# Editing a minibinder against a Brassica RNase H domain

The target is an RNase H type-1 domain-containing protein from Brassica, possibly just one domain of it, and the starting design is a 70-residue minibinder.

Target: MIPPQVQASNNDVNQVLSLGNICLLDGSWTASDRFSGCGWVWMDNREDIQLMGTRNFTRCESALHSEVEALRWAMENMLQHSSCQSFGTDCKELIAMINESQEWPRFATELEKIETLQICFPDFKITHVPRMRNQLPGFFS

Starting design: MPRVTVSTDNKSLTPFPGNPEVELDIIVEVSEDGAKVYVYSPEGRKFFLEELEPGEKVELDVEDLEELIQ

Modelled complex:
């Protein structure tokens, strides 16, 4: 039996556009010795930043791997510290991986970890948020 | 010398420069009173580093962070 899903028009009545209660993700990778890592920023309903995280990788296979780890790590932290279930990324491939994971066999292990975490996010949402350098905290400015 | 910058003015956290020998997590809790900066070791141990006033900026030396968490 499926519990009733109340789809409260998803803010259709409220046209005040806001990035509130969202965790914005960023991954970074360079082939040089400058930096490989990822980060996230959680903004509450008032668009105030409440928590931020960054971590480095000693090994990272590609830029896409850093984007996937950004999501995984952000989900862990949102479960621990927040009611946030919405994630924003400028990486369209990450969104595609979440929606069609079978098309990304090179990331199967990583995506299984994310699918396991998703069990704990009944209202999980991932959306494309263009990188607007003037409005988002820059992990690489 | 690689450094990490934490700034409360922009509510930003710059990425780790270089490739530190150990993996480090930096978590910043933000409030209207400023920010609290924590570092986690790869084993998950939590170290309180700094309490920042609003508008304060700190640069954290990666080498010092690696020594702290050993």

The binder lays its third strand alongside a target strand, with binder L24, I26, V28 and V30 making backbone hydrogen bonds to target N56, T54, M52 and Q50, respectively. Between them, binder D25 and I27 reach toward W73 on a target helix. The binder's second strand and the following loop add contacts through K11, L13, P15 and F16.

Every structure and effect here is computed, and none is measured. Each mutant is made from the running best and compared with it, and edits always name binder residues.

## 1. F16W

Loop residue F16 rests against target F35, R55 and N56. With tryptophan there, the edit is predicted to be neutral, so the starting design stays the running best.

W16 keeps R55 and N56 and hydrogen-bonds to target T54, but leaves F35. Binder P15 also loses F35, and L13 loses target G53. The gains and losses may simply cancel.

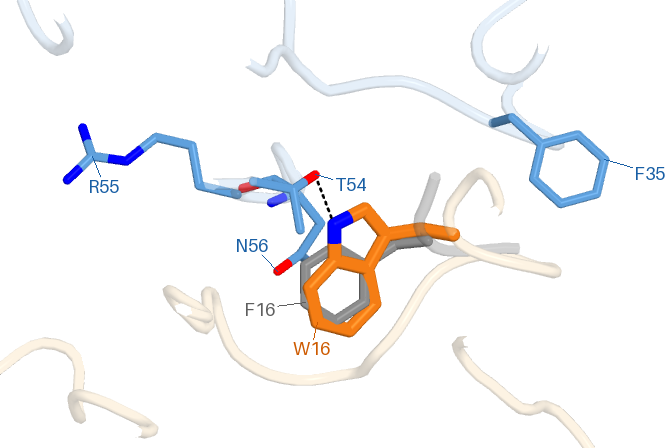
F16W beside target F35, T54, R55 and N56, with the old side chain in gray, the new one in orange and target residues in blue. These views use one predicted model apiece and draw its polar contacts as dashes; only those that persist from model to model count as bonds in the text.

## 2. V30L

At one end of the paired strand, V30 touches target I49 and Q50. The leucine mutant is predicted to bind more tightly and becomes the running best.

L30 keeps the backbone bond to Q50 and now lies against target I49 and M52. Its extra reach probably lets it bury more of these two greasy side chains.

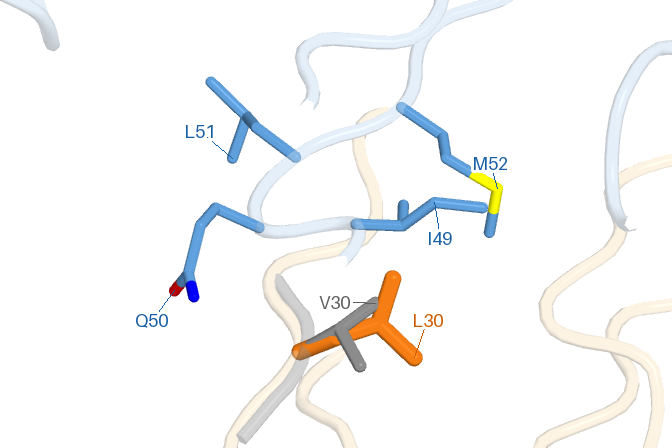
V30L with target I49, Q50, L51 and M52.

## 3. D25A and V28P

D25 forms a salt bridge with target R55 and touches W73, while V28 contacts target M52 through both backbone and side chain. Together, the edits are predicted to diminish binding sharply and are dropped.

The model cannot place this mutant with confidence. Proline lacks the amide hydrogen used in strand pairing, and alanine cannot form a salt bridge, so either could be responsible.

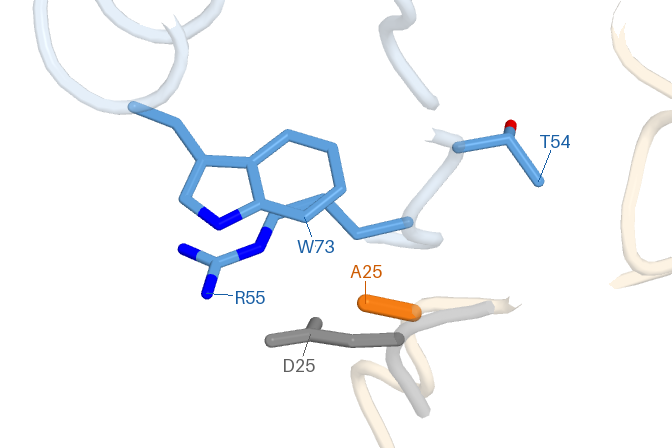
D25A, overlaid on the earlier design's pose, with target T54, R55 and W73.

## 4. L24K and D25F

L24 holds target N56 through its backbone, next to D25 and its contacts with target R55 and W73. This mutant is expected to be a weaker binder and is set aside.

K24 keeps the backbone bonds. F25 still touches R55 and W73, while binder E23 takes over the salt bridge. Losing a polar group at 25 may hurt, as might placing a positive lysine near the target's arginine.

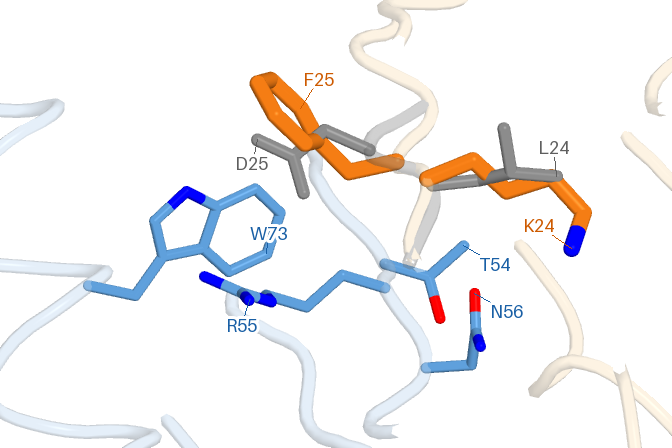
D25F and L24K with target T54, R55, N56 and W73.

## 5. I27T

In the middle of the strand, I27 nestles against target W40, L51 and W73. Threonine is predicted to be strongly deleterious, so isoleucine stays.

T27 keeps W40 and L51 but loses W73. Elsewhere, binder F16 leaves target F35 and binder E23 pairs with target R55. The likely problem is a hydroxyl on a hydrophobic patch, where it gives up water for little in return.

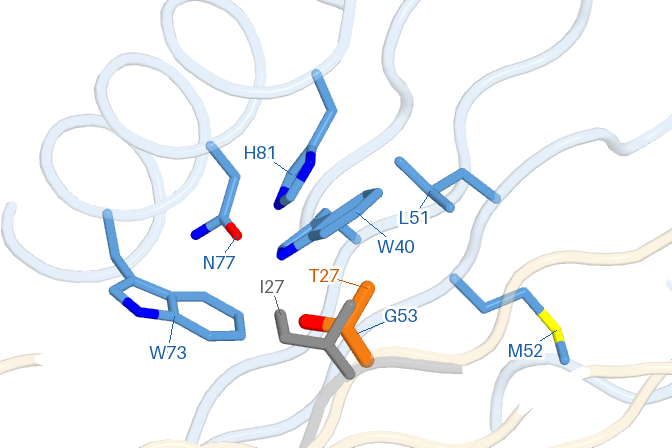
I27T with target W40, L51, W73 and their neighbors.

## 6. S12I and L30I

S12, on the second strand, only grazes target M52, while L30 sits against target I49 and M52. Predicted binding is about the same, and neither edit is kept.

I12 brushes M52 and target P137 and G138. I30 retains I49 and trades M52 for target Q50. Isoleucine seems an acceptable hydrophobe at 30, though the two edits could offset each other.

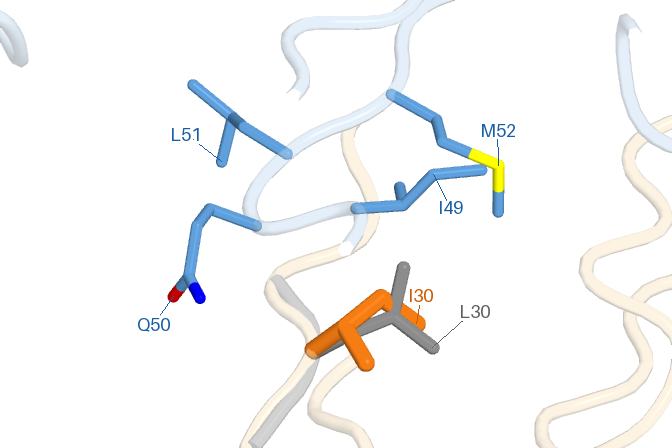
L30I with target I49, Q50, L51 and M52.

## 7. L24I and D25Y

These edits replace L24, backbone-bonded to target N56, and D25, which meets target R55 and W73. The pair is predicted to boost binding, and both join the running best.

I24 preserves the backbone bonds. Y25 lies against R55 and W73 and hydrogen-bonds to R55, which also gains a salt bridge from binder E23. Binder F16 loses target F35. Tyrosine plausibly offers both an aromatic surface and a polar partner, while isoleucine favors strand geometry, but their shares cannot be separated.

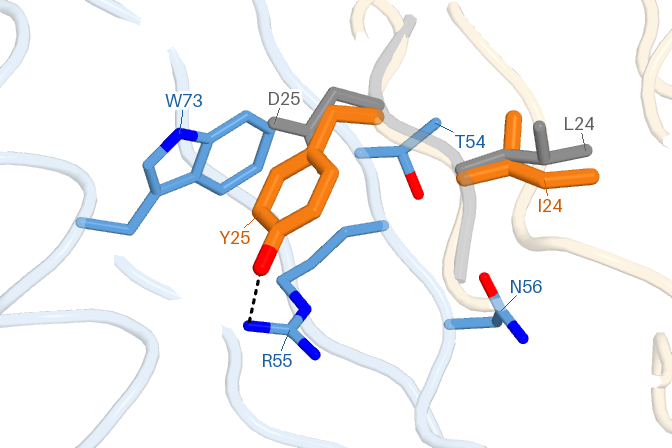
D25Y and L24I with target T54, R55, N56 and W73.

## 8. Y25D and L30I

Y25 contacts target R55 and W73, and L30 now touches target I49, Q50 and M52. By the model, this mutant is less likely to bind, and it is discarded.

D25 regains its salt bridge, I30 keeps the same partners, and binder E23 loses target T58. Since L30I was part of a neutral pair earlier, the missing tyrosine is the likelier cause.

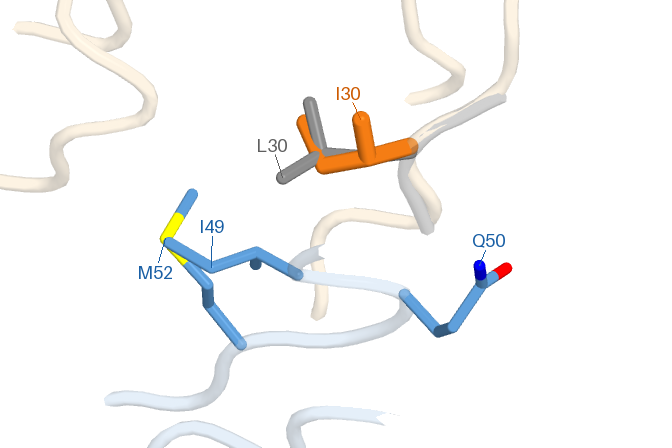
L30I with target I49, Q50 and M52.

## 9. G18V and L30S

Loop residue G18 skims target F35, while L30 covers target I49, Q50 and M52. The mutant is predicted to bind far more weakly, leaving the running best unchanged.

No reliable binding arrangement emerges. Serine is probably too small and polar for the patch at 30, and valine may restrict a loop that needs glycine's flexibility.

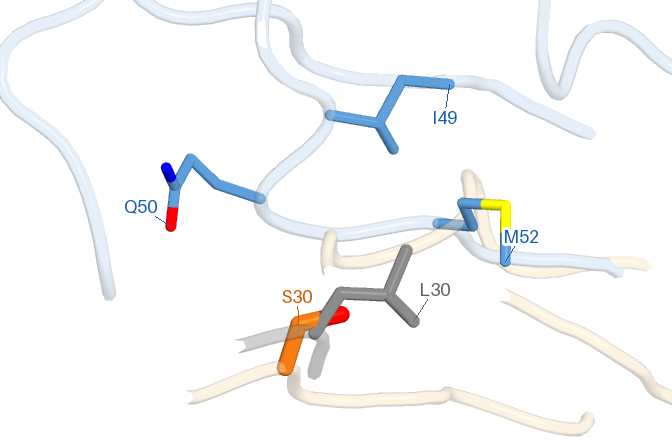
L30S, overlaid on the earlier design's pose, with target I49, Q50 and M52.

## 10. L13Q and G18Q

L13 reaches from the second strand onto target M52, G53 and T54, and G18 lies lightly against target F35. The two glutamines are predicted to diminish binding greatly and are not kept.

Q13 abandons the target strand for P137, and Q18 finds no lasting partner. Losing leucine's hydrophobic cover is a plausible cause, though replacing the glycine may matter too.

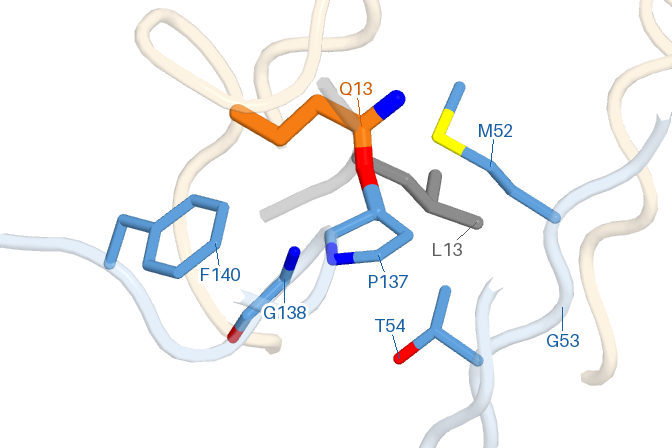
L13Q with target M52, G53, T54 and P137.

## 11. E29F

On the paired strand, E29 leans on target L51. Phenylalanine leaves predicted binding essentially unchanged, so glutamate stays.

F29 retains L51 and also reaches H81 on a target helix. An added contact need not bring an advantage, perhaps because this site remains partly exposed to water.

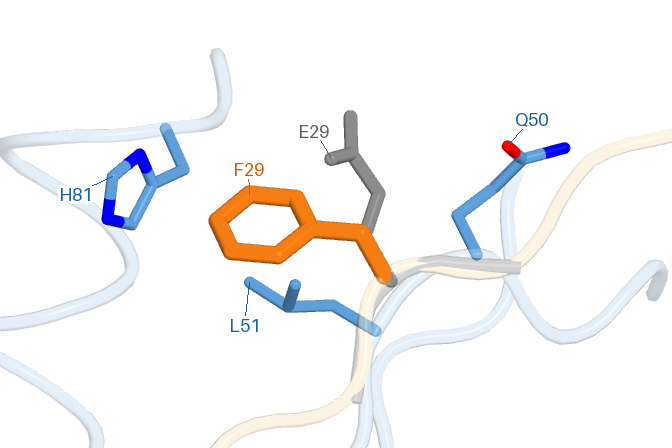
E29F with target Q50, L51 and H81.

## 12. E23D and L30M

Loop residue E23 pairs with target R55 and touches T58, while L30 meets target I49, Q50 and M52. The result is expected to be a much weaker binder and is dropped.

M30 keeps leucine's partners, and D23 keeps the salt bridge but loses T58. Nearby, binder I24 loses a backbone bond to target N56, and Y25 loses its hydrogen bond to R55. The shorter acid may pull this end out of alignment, although methionine could contribute.

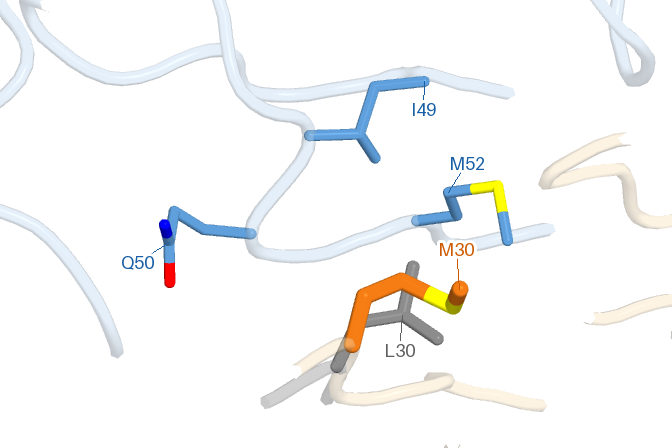
L30M with target I49, Q50 and M52.

## 13. G18S and V28Y

G18 has only a glancing contact with target F35, whereas V28 pairs with and rests on target M52. This combination is predicted to be highly deleterious and goes no further.

Y28 holds M52, and S18 brushes target R34. Binder N10 and L30 gain target L136 and L51, respectively, but binder K11 loses target I49, and L13 loses target G53 and T54. The bulky ring may displace the second strand, or serine may reshape the loop after it.

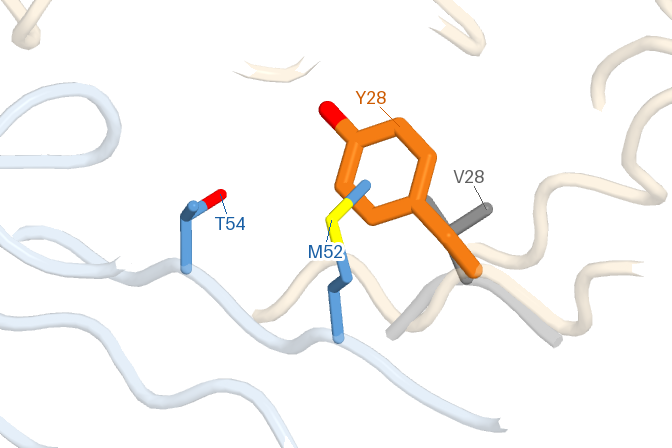
V28Y with target M52 and T54.

## 14. F16Y and I27E

F16 now lies on target T54, R55 and N56, and I27 on target L51 and W73. The model makes this mutant far less likely to bind, and both edits are discarded.

Its position on the target is uncertain. Given the threonine result, a charge on the hydrophobic patch at 27 is the main suspect, though F16Y is not tested alone.

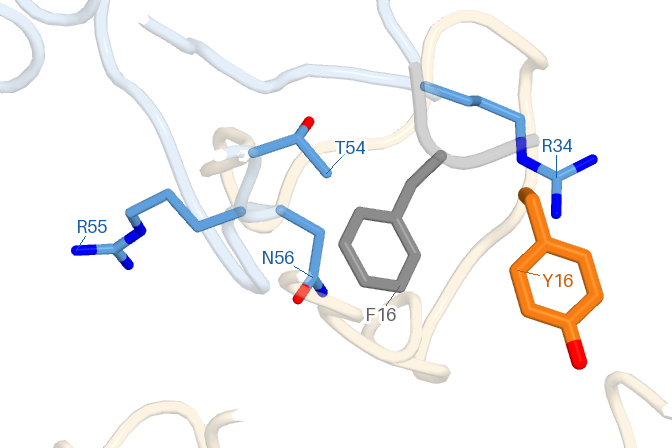
F16Y, overlaid on the earlier design's pose, with target R34, T54, R55 and N56.

## 15. N19K and I27V

Loop residue N19 lightly touches target R34, F35 and F57, while I27 rests on target L51 and W73. The mutant is predicted to bind more tightly and takes over as the running best.

V27 contacts target W40 as well as L51 and W73, and K19 just grazes target D33. Valine may fit more snugly, and lysine may feel some attraction to the aspartate. Neither edit can take sole credit.

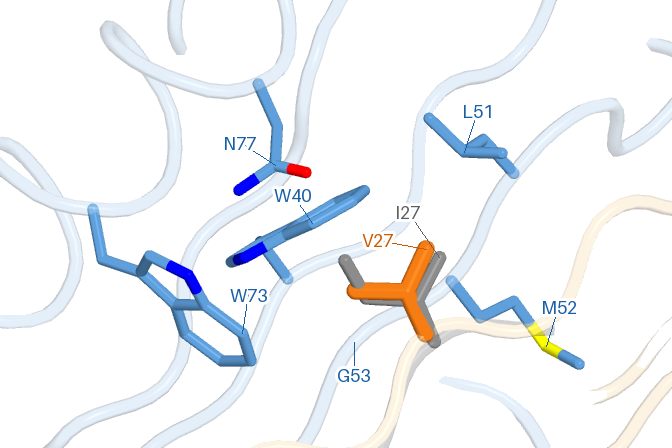
I27V with target W40, L51, W73 and their neighbors.

## 16. P15L and G18K

In the loop, P15 sits against target F35 and F139, while G18 has no consistent partner. A large drop in binding is predicted, so neither edit survives.

L15 keeps F139 and swaps F35 for target T54, and K18 skims F35. Binder L30 gains target Q50, but L13, F16 and V27 lose target G53, T54 and W73, respectively. Such scattered changes suggest that the proline, the glycine or both help set the binder's shape.

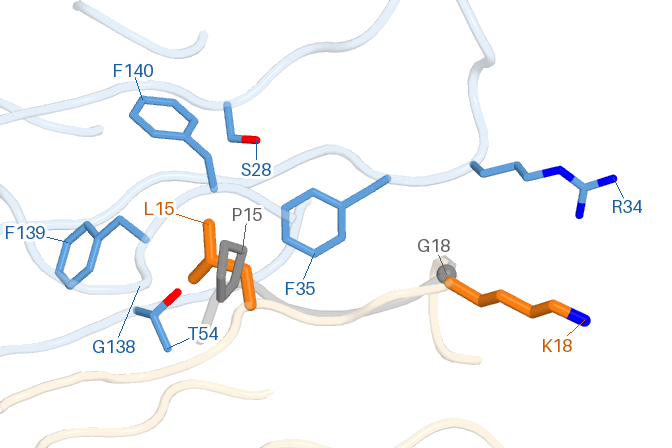
P15L and G18K with target R34, F35, T54 and F139.

## 17. P15A and V27T

P15 contacts target F35 and F139, and V27 fills the site at target W40, L51 and W73. This mutant is expected to be a far weaker binder and is set aside.

The model settles on no trustworthy complex. Threonine is nearly valine's shape, so polarity is a likely problem, as in mutant 5. Alanine may also loosen the loop.

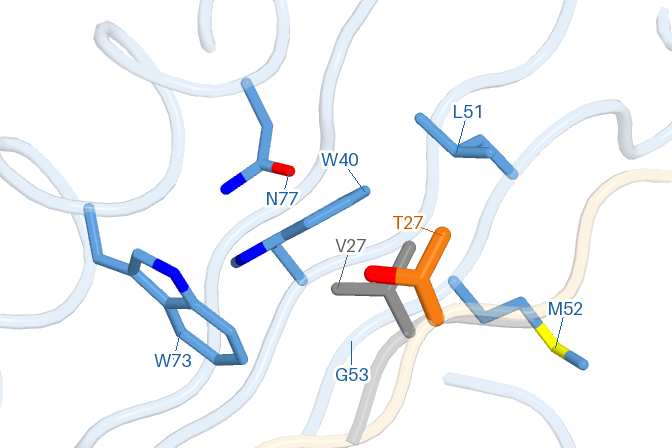
V27T, overlaid on the earlier design's pose, with target W40, L51 and W73.

## 18. P20K and L30V

Loop residue P20 rests on target N56, and L30 on target I49 and M52. The edits are predicted to weaken binding substantially, and the running best stands.

K20 leaves N56 and only brushes target T58, while V30 trades M52 for target Q50. Returning to valine undoes the predicted gain of mutant 2, and losing proline's rigidity probably adds to the cost.

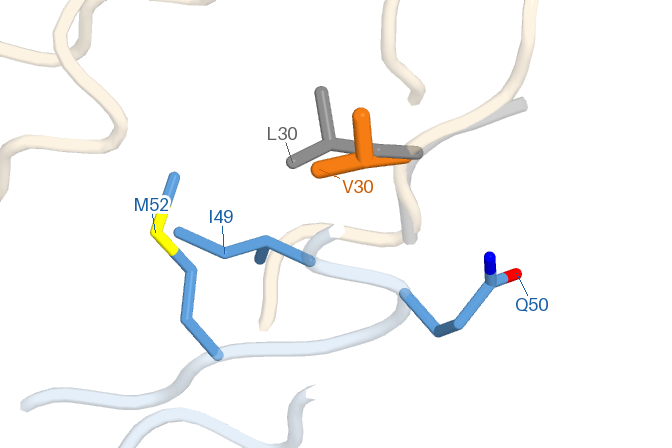
L30V with target I49, Q50 and M52.

## 19. E21Y

Loop residue E21 makes only faint contact with target T58. The tyrosine mutant is predicted to bind more weakly and is not kept.

Y21 touches T58 just as faintly, so the contacts do not explain the difference.

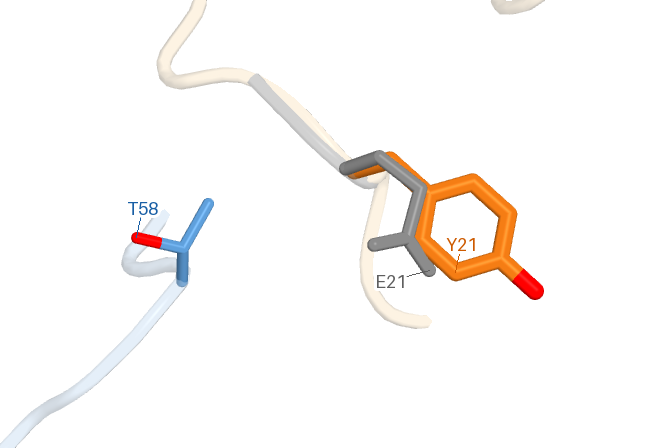
E21Y with target T58.

## The best design and what the target wants

The overall best is mutant 15, carrying N19K, L24I, D25Y, I27V and V30L. It is predicted to bind far more tightly than the start, with a confidently modelled interface.

Final design: MPRVTVSTDNKSLTPFPGKPEVEIYIVVELSEDGAKVYVYSPEGRKFFLEELEPGEKVELDVEDLEELIQ

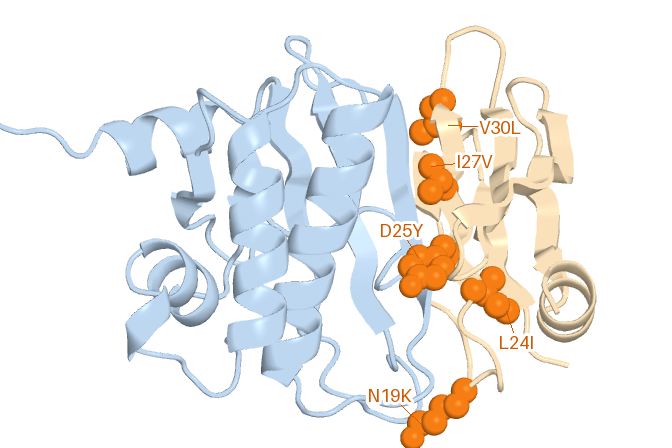
The final complex, with the target in pale blue, the binder in pale orange and side chains that differ from the start as orange spheres.

The predictions favor a binder strand paired with target Q50 through N56, anchored by the backbone at binder positions 24, 26, 28 and 30. Position 27 wants a compact hydrophobe, valine or isoleucine, against target W40, L51 and W73. Position 30 favors leucine over valine at target I49 and M52. Tyrosine at 25, alongside isoleucine at 24, suits target R55 and W73, with binder E23 supplying the salt bridge.

The predictions also favor keeping binder L13, V28 and the loop's P15, G18 and P20, though each was changed only alongside another edit. Larger aromatics at 16 and 29 bring no predicted benefit. The clearest thing to avoid is a polar side chain at 27, followed, on less direct evidence, by polar residues at 13 or 30, proline or a bulky ring at 28, and a shorter acid at 23.